How do you bind a helical surface that mixes exposed tyrosines and aliphatic side chains with charges of both signs? A binder has to cover the greasy parts while giving nearby charged groups either a partner or access to water. That is the problem posed by this site on the Up-regulated during septation protein 1 domain-containing protein from Coemansia.

Target sequence, possibly one domain of the protein: MDVTSYAINTITRSDEQMLAIAQSQLETDTSSDQRQQVLVRLTRYRNYYISEIERQQERIRDINKALARFEQQTDDNRGCAVDRLTRLLEDAQKCLCEARLAKERQEMEIAQWRPSGNSEEDSSK

Starting 65-residue minibinder: DDDDDFDLPDVNFSNPADIVLAQRFGRERILRRARRLRRRGEPVDAERYLRRLQRYFVREFRKLQ

This is the structural model for those sequences.
Amino acid sequence: MDVTSYAINTITRSDEQMLAIAQSQLETDTSSDQRQQVLVRLTRYRNYYISEIERQQERIRDINKALARFEQQTDDNRGCAVDRLTRLLEDAQKCLCEARLAKERQEMEIAQWRPSGNSEEDSSK
Amino acid sequence: DDDDDFDLPDVNFSNPADIVLAQRFGRERILRRARRLRRRGEPVDAERYLRRLQRYFVREFRKLQ
Repeated sequence: MDVTSYAINTITRSDEQMLAIAQSQLETDTSSDQRQQVLVRLTRYRNYYISEIERQQERIRDINKALARFEQQTDDNRGCAVDRLTRLLEDAQKCLCEARLAKERQEMEIAQWRPSGNSEEDSSK
Repeated sequence: DDDDDFDLPDVNFSNPADIVLAQRFGRERILRRARRLRRRGEPVDAERYLRRLQRYFVREFRKLQ
């Protein structure tokens, strides 16, 4: 953890405080239209991450195909190319993991913004 | 992955929660790009973009208070 990561974590904490204030204001004002607008926006953000997941899965398939082609070659440049593709594969797998976590976060936020009268979060207790 | 991660979707500046959520979404995209560039050994100054993004949206949020 470096100084840049510490500063980023501090900024993230402030945003969470502002979001809690905004959520409280919507709950207090009880504007179902404003709550629905937030739910639509969160769904669009979730769908962005779904598209990112699909994009990274395609990248992984392409990289694995390229790696398979190099298994059939024996020239001196093979090792350097395989190392580069392996690093790209690791990067794509991490991007996929991050996109899945971001999607799950959006889904949790969506559940938090849904009207409590529907009892969706209490049904499995 | 040749996205410009700084591009934000349309924001409803009349809804304070939409402002905060758009800021969080933009921040998450900036952080995701920064982690990717770091893994590749490329230079990145994510803190500058995050501070600029935060100042902009905090200002917009407070206009609605």

All the structures and binding effects here are computed predictions, and none is a measurement. I label target residues as such; the others belong to the binder. Each variant is built on the current lead, initially the starting design, which meets the target mainly through helix 2, with help from the preceding loop and helix 3.

The first change to the binder is R24->N/R29->E, and the predicted outcome is a decline in binding. In helix 2, R24 forms a salt bridge with target E109, close to the like charge of target R105, while R29 packs against and hydrogen-bonds to target Y48. The variant cannot be placed reliably on the target. Losing either long cation could be the cause.

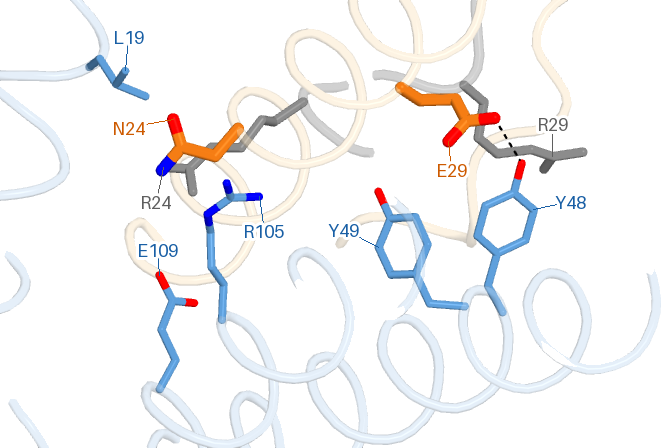
R24->N/R29->E near target Y48, R105 and E109, with old side chains gray, new ones orange and target residues blue. In every panel, a dashed line is a polar contact in that particular model; the text goes by what most predictions agree on, which may be fewer bonds.

The model says L21->Y/R40->K greatly weakens the interface. L21 rests against target V38 and L42, and R40, farther along helix 2, pairs with target D91 near target R59. One edit adds bulk and a hydroxyl, and the other keeps the charge but changes its shape. With no dependable bound structure, I can't divide the blame.

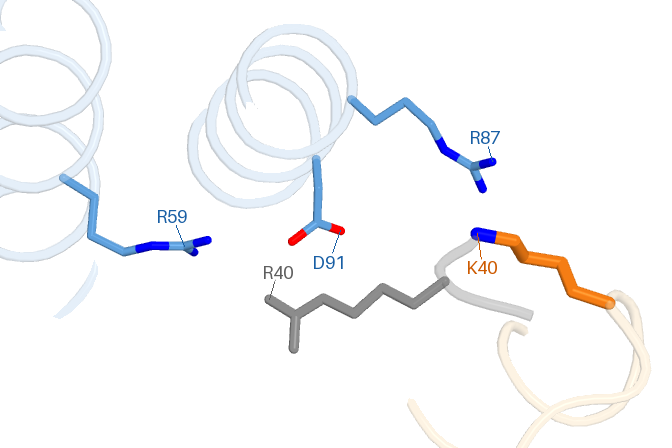
R40->K laid onto the earlier pose, with target R59, R87 and D91.

The Q23->M/E28->R variant, set against the current lead, is a stronger predicted binder. The contacts don't readily explain it. Position 23 gives up a hydrogen bond to target D15 and finds no lasting replacement. Position 28 loses a hydrogen bond to target Y49 and a salt bridge to target R105, and now lies against that arginine despite their like charges. Packing may offset the repulsion, or methionine may favor the helix. Both edits carry forward.

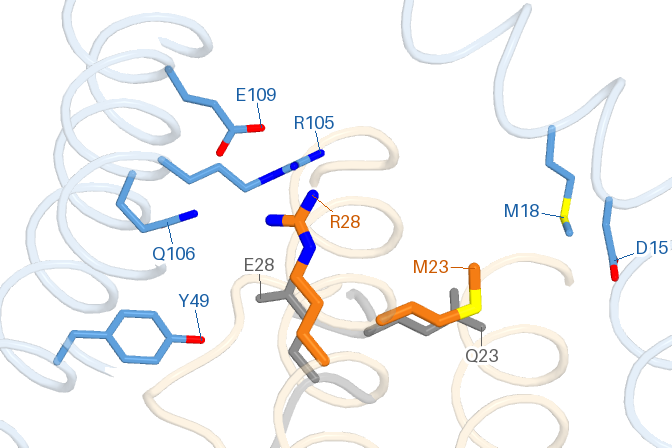
Q23->M/E28->R with target D15, M18, Y49 and R105.

D18->G seems to diminish predicted affinity sharply. D18, early in helix 2, both packs against target R41 and forms a salt bridge with it. Glycine can do neither and also tends to loosen helices, so either effect could explain why the binder no longer finds a well-defined position.

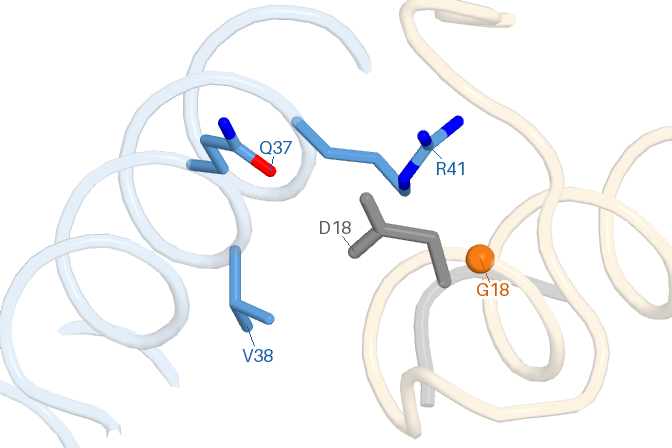
D18->G laid onto the earlier pose, with target Q37, V38 and R41.

With R39->A, the computed outcome is a decline. R39 bridges target D91 and E98 and lies along target K94, whereas alanine only grazes target D91. The neighboring R40 also loses its salt bridge to that aspartate, although R27 picks up packing with target T12. This acidic patch appears to want a long, positive side chain.

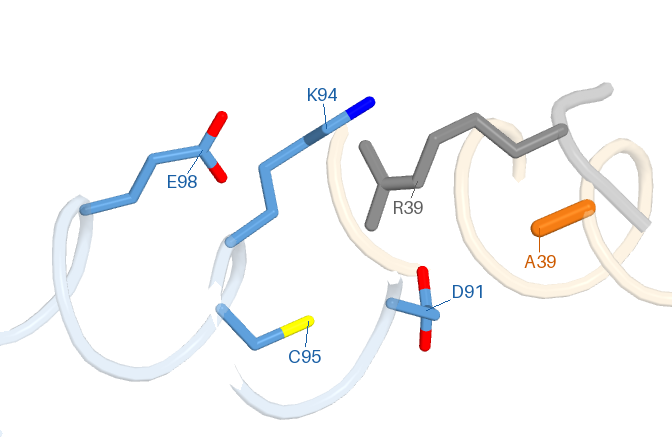
R39->A with target D91, K94, C95 and E98.

According to the model, F25->I severely weakens the interface. F25 sits in the middle of helix 2 among target Y45, Y48 and Y49, and the isoleucine version yields no convincing complex. Hydrophobicity alone is apparently insufficient here: a smaller, beta-branched side chain probably cannot replace a flat ring against the tyrosines.

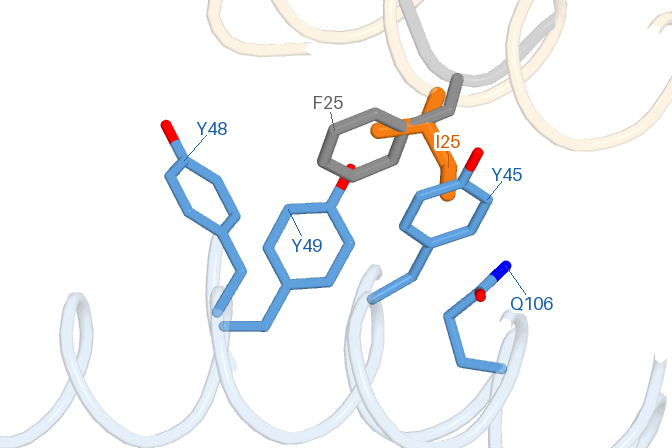
F25->I laid onto the earlier pose, with target Y45, Y48 and Y49.

Compared with the current lead, E47->L/F57->Y is expected to bind far more weakly. Both positions are in helix 3. E47 touches and hydrogen-bonds to target T4, while F57 has no consistent target partner. Leucine cannot make that hydrogen bond, and the added hydroxyl might disturb the binder's own packing, but the variant's placement is too uncertain to tell.

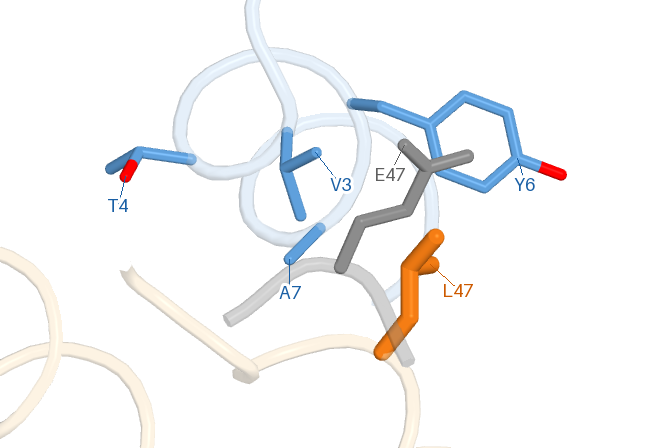
E47->L with target V3, T4, Y6 and A7.

V20->Y appears to cut modelled affinity drastically. V20 makes a compact hydrophobic contact from helix 2 to target L19. No trustworthy binding mode emerges with tyrosine, and my guess is that the ring is too large for the space between the helices.

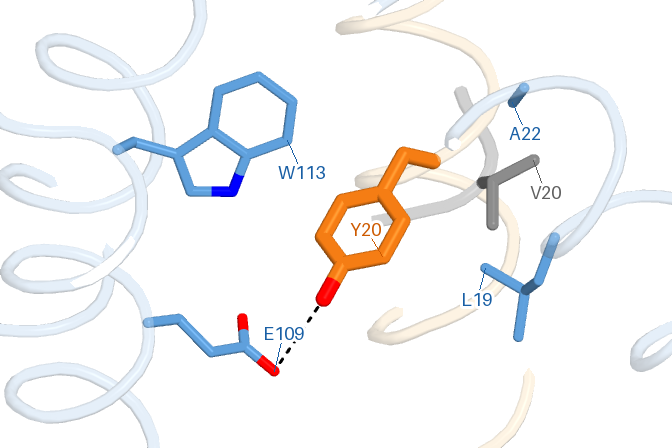
V20->Y with target L19, A22, E109 and W113.

The binder is changed by R39->P, and predicted binding declines. Like alanine, proline removes the charge that pairs with target D91 and E98. It also lacks the backbone NH used in helical hydrogen bonding, which may contribute to the bound arrangement becoming uncertain.

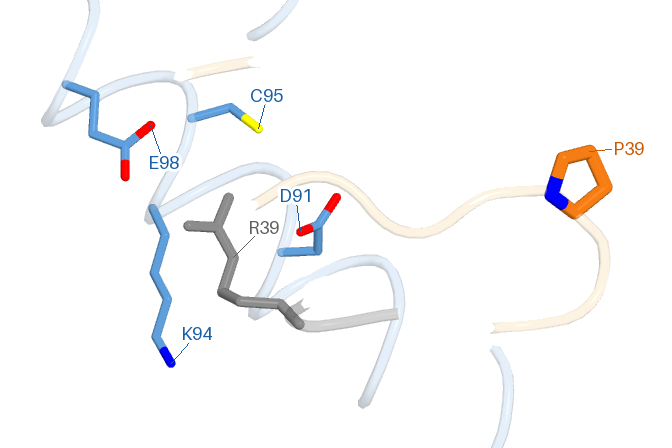
R39->P laid onto the earlier pose, with target D91, K94 and E98.

The model has N12->Y/L21->Y weakening the interface by a wide margin. In the current lead, the loop residue N12 hydrogen-bonds to target Q37, and L21 contacts target L42. The variant has no reliable docked position, so this result alone doesn't say which new ring is the trouble.

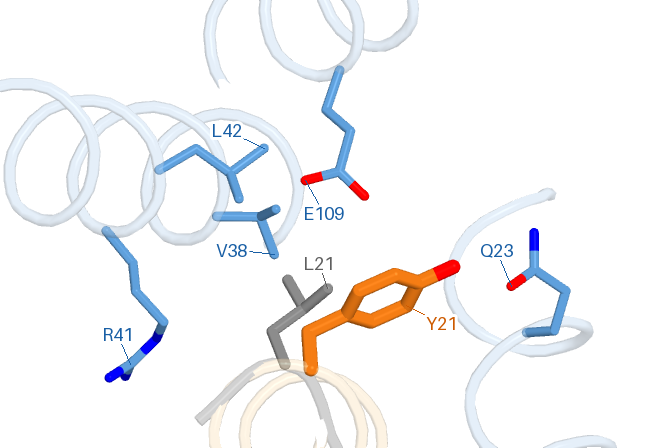
L21->Y laid onto the earlier pose, with target V38, R41, L42 and E109.

The R32->K variant is a weaker predicted binder than the current lead. R32, in helix 2, only brushes target E52 and E98, and lysine actually gains a salt bridge to target E52. Elsewhere, Q54 gains a hydrogen bond to target S14, and D2 pairs with target R55 while approaching the like charge of target E52. However, R36 leaves target C95 and R40 loses target D91, and those losses may outweigh the gains.

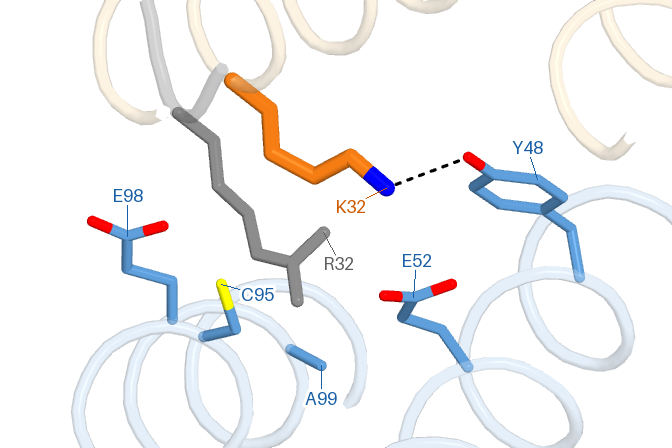
R32->K with target Y48, E52, C95 and E98.

L21->Y on its own seems to enhance predicted affinity. Where leucine contacts target L42, tyrosine reaches target V38, L42, E109 and W113 and hydrogen-bonds to the tryptophan. A22 also settles against target R41. A ring with a polar tip plausibly suits this partly greasy, partly polar pocket, and the edit joins the current lead.

That changes how the earlier pairs read. N12->Y/L21->Y has the same parent, so N12->Y is implicated, at least alongside Y21. The case against R40->K is less clean, because that variant also lacks M23 and R28.

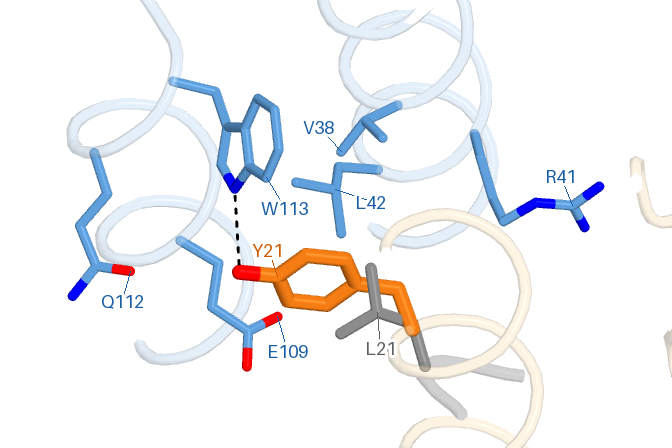
L21->Y with target V38, L42, E109, Q112 and W113.

Making P16->W/F25->M gives a steep decline in computed binding. P16, at the start of helix 2, lightly touches target A22 and Q25, while F25 occupies the cluster of target Y45, Y48 and Y49. The complex becomes poorly defined. Loss of the ring would fit the isoleucine result, but the bulky tryptophan could also be responsible.

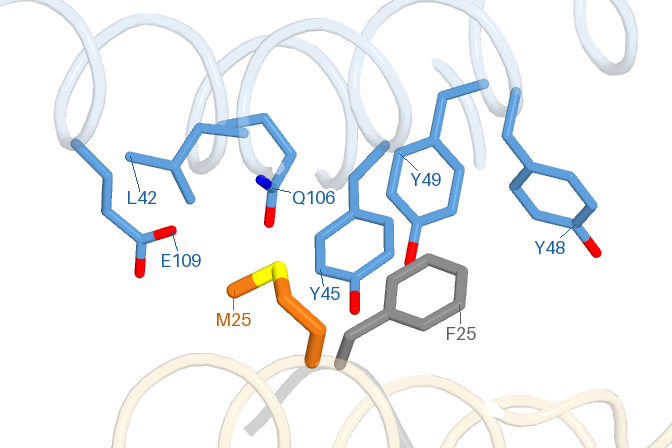
F25->M laid onto the earlier pose, with target Y45, Y48 and Y49.

The model says I19->F weakens the interface badly. I19 is in helix 2 but makes no persistent target contact, so lost contacts don't explain why the variant fails to dock convincingly. Perhaps the larger ring disrupts the binder's own packing.

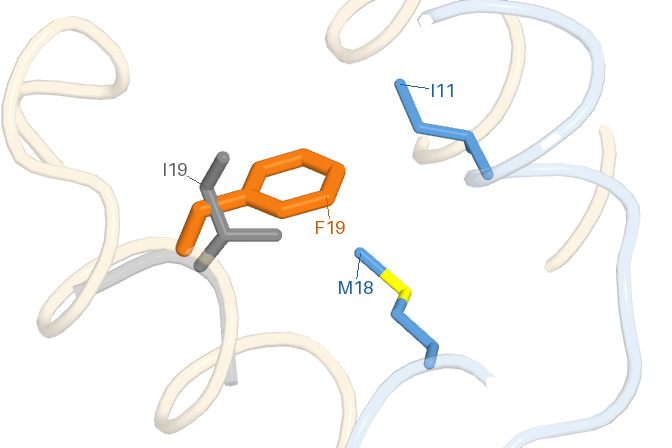
I19->F laid onto the earlier pose, with target I11 and M18.

Set against the current lead, R32->I is predicted to bind more strongly. By this stage R32 packs against and hydrogen-bonds to target Y49, whereas isoleucine just skims target Y49, E98 and A102. R36 gains a salt bridge to target E98, while N15 loses its contacts with target Q34 and Q37. The benefit may be indirect, with a shorter, neutral side chain leaving the glutamate available to R36. I32 is carried forward.

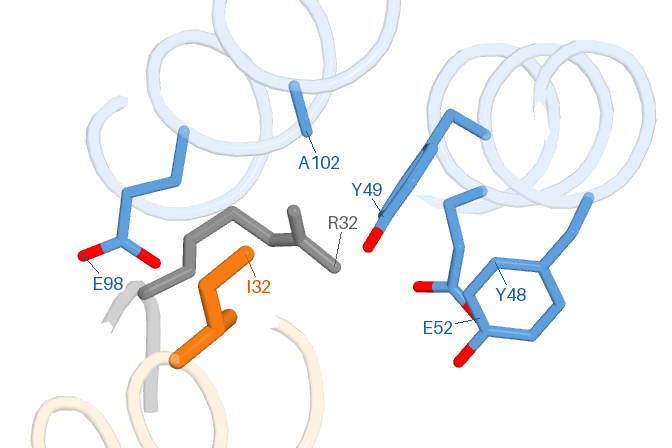
R32->I with target Y49, E52, E98 and A102.

D18->G/V20->A seems to diminish computed affinity greatly. The pair removes the D18 salt bridge to target R41 and trims V20, which now lies against target D15, M18 and L19. No credible complex remains. Since glycine alone is already very damaging in an earlier lead, this says little about alanine at 20.

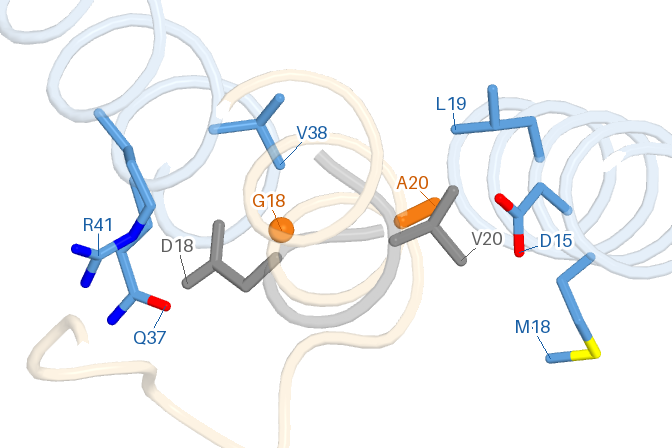
D18->G/V20->A laid onto the earlier pose, with target D15, M18, L19 and R41.

The next change is V11->E/I32->L, and the predicted outcome is an improvement. In the loop, V11 hardly reaches target R41, but glutamate forms a salt bridge with it. At 32, leucine turns a glancing contact with target E98 into proper packing. F13 and P16 come to rest on target R41 and A22 respectively, while hydrogen bonds are lost from the D10 backbone to target R41, N12 to target Q37, and R28 to target Q106. Charge pairing and leucine's better fit in a helix are both plausible reasons. The two edits enter the current lead together.

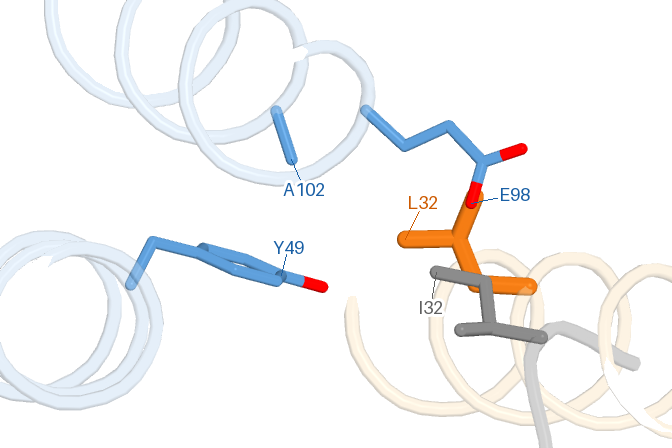
I32->L with target Y49, E98 and A102.

In the model, R62->A leaves the interface essentially intact. Neither side chain at this helix 3 position keeps in contact with the target, which probably explains the indifference. The current lead retains R62.

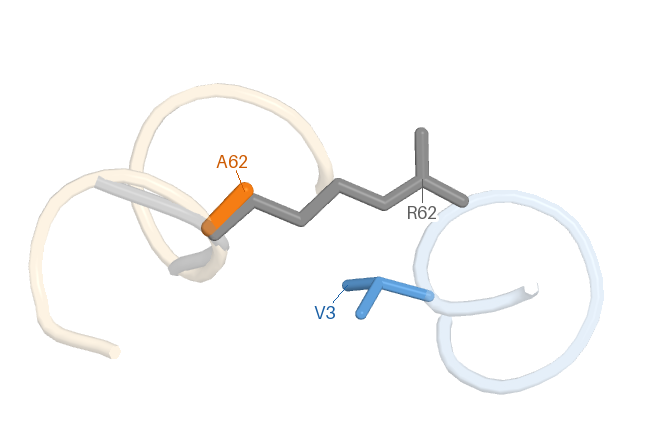
R62->A near target V3, with the old binder laid onto the new pose.

The E11->V/R28->E variant, which restores two starting residues, is a weaker predicted binder than the current lead. Valine loses the salt bridge to target R41. E28 looks attractive locally: it keeps the packing against target Y49 and A102, hydrogen-bonds to that tyrosine and pairs with target R105. Y21 also gains a hydrogen bond to target E109, and M23 and L31 touch target D15 and I8 respectively. Losing E11 may outweigh all this, or R28 may be better than its charge suggests; position 28 is never edited alone.

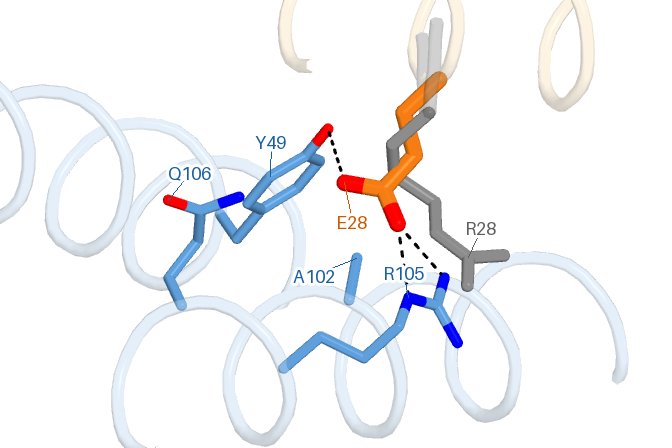
R28->E with target Y49, A102, R105 and Q106.

The best design overall carries V11->E/L21->Y/Q23->M/E28->R/R32->L. It is predicted to bind far better than the start, and its interface is modelled with confidence.

Final sequence: DDDDDFDLPDENFSNPADIVYAMRFGRRRILLRARRLRRRGEPVDAERYLRRLQRYFVREFRKLQ

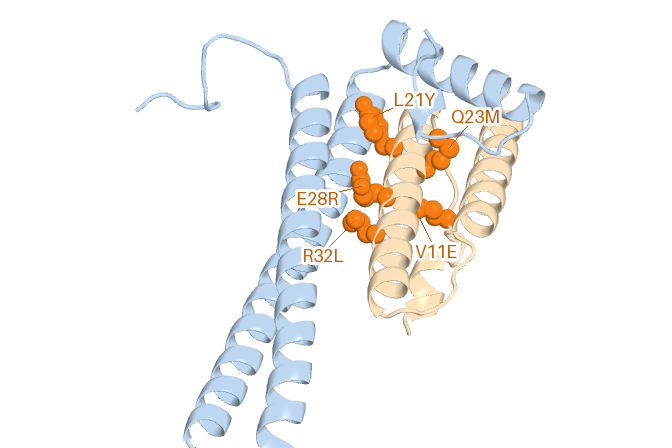
The whole final complex, with the target pale blue, the binder pale orange and side chains that differ from the start as orange spheres.

So what does this target want? The predictions favor an aromatic center on helix 2, with F25 against target Y45, Y48 and Y49, and Y21 packed by target V38 and L42 while hydrogen-bonding to target Q112 and W113. They favor matched charges on either side: acidic D18, and probably E11, at target R41, and basic R39 at target D91 and E98. R24 and R35 add salt bridges to target E109 and E98 respectively, and helix 3 covers target I11, M18 and I21 through Q54 and F61, though none of those binder positions is tested alone. At 32, an aliphatic side chain fares better than a cation, while M23 and R28 are supported only in combination with other edits.

The predictions argue against stripping the charges at 18 or 39, giving up the ring at 25, and putting large aromatics at 19, 20 or, alongside Y21, 12. They also favor judging a salt bridge by what happens around it, since a new one can come with weaker predicted binding overall.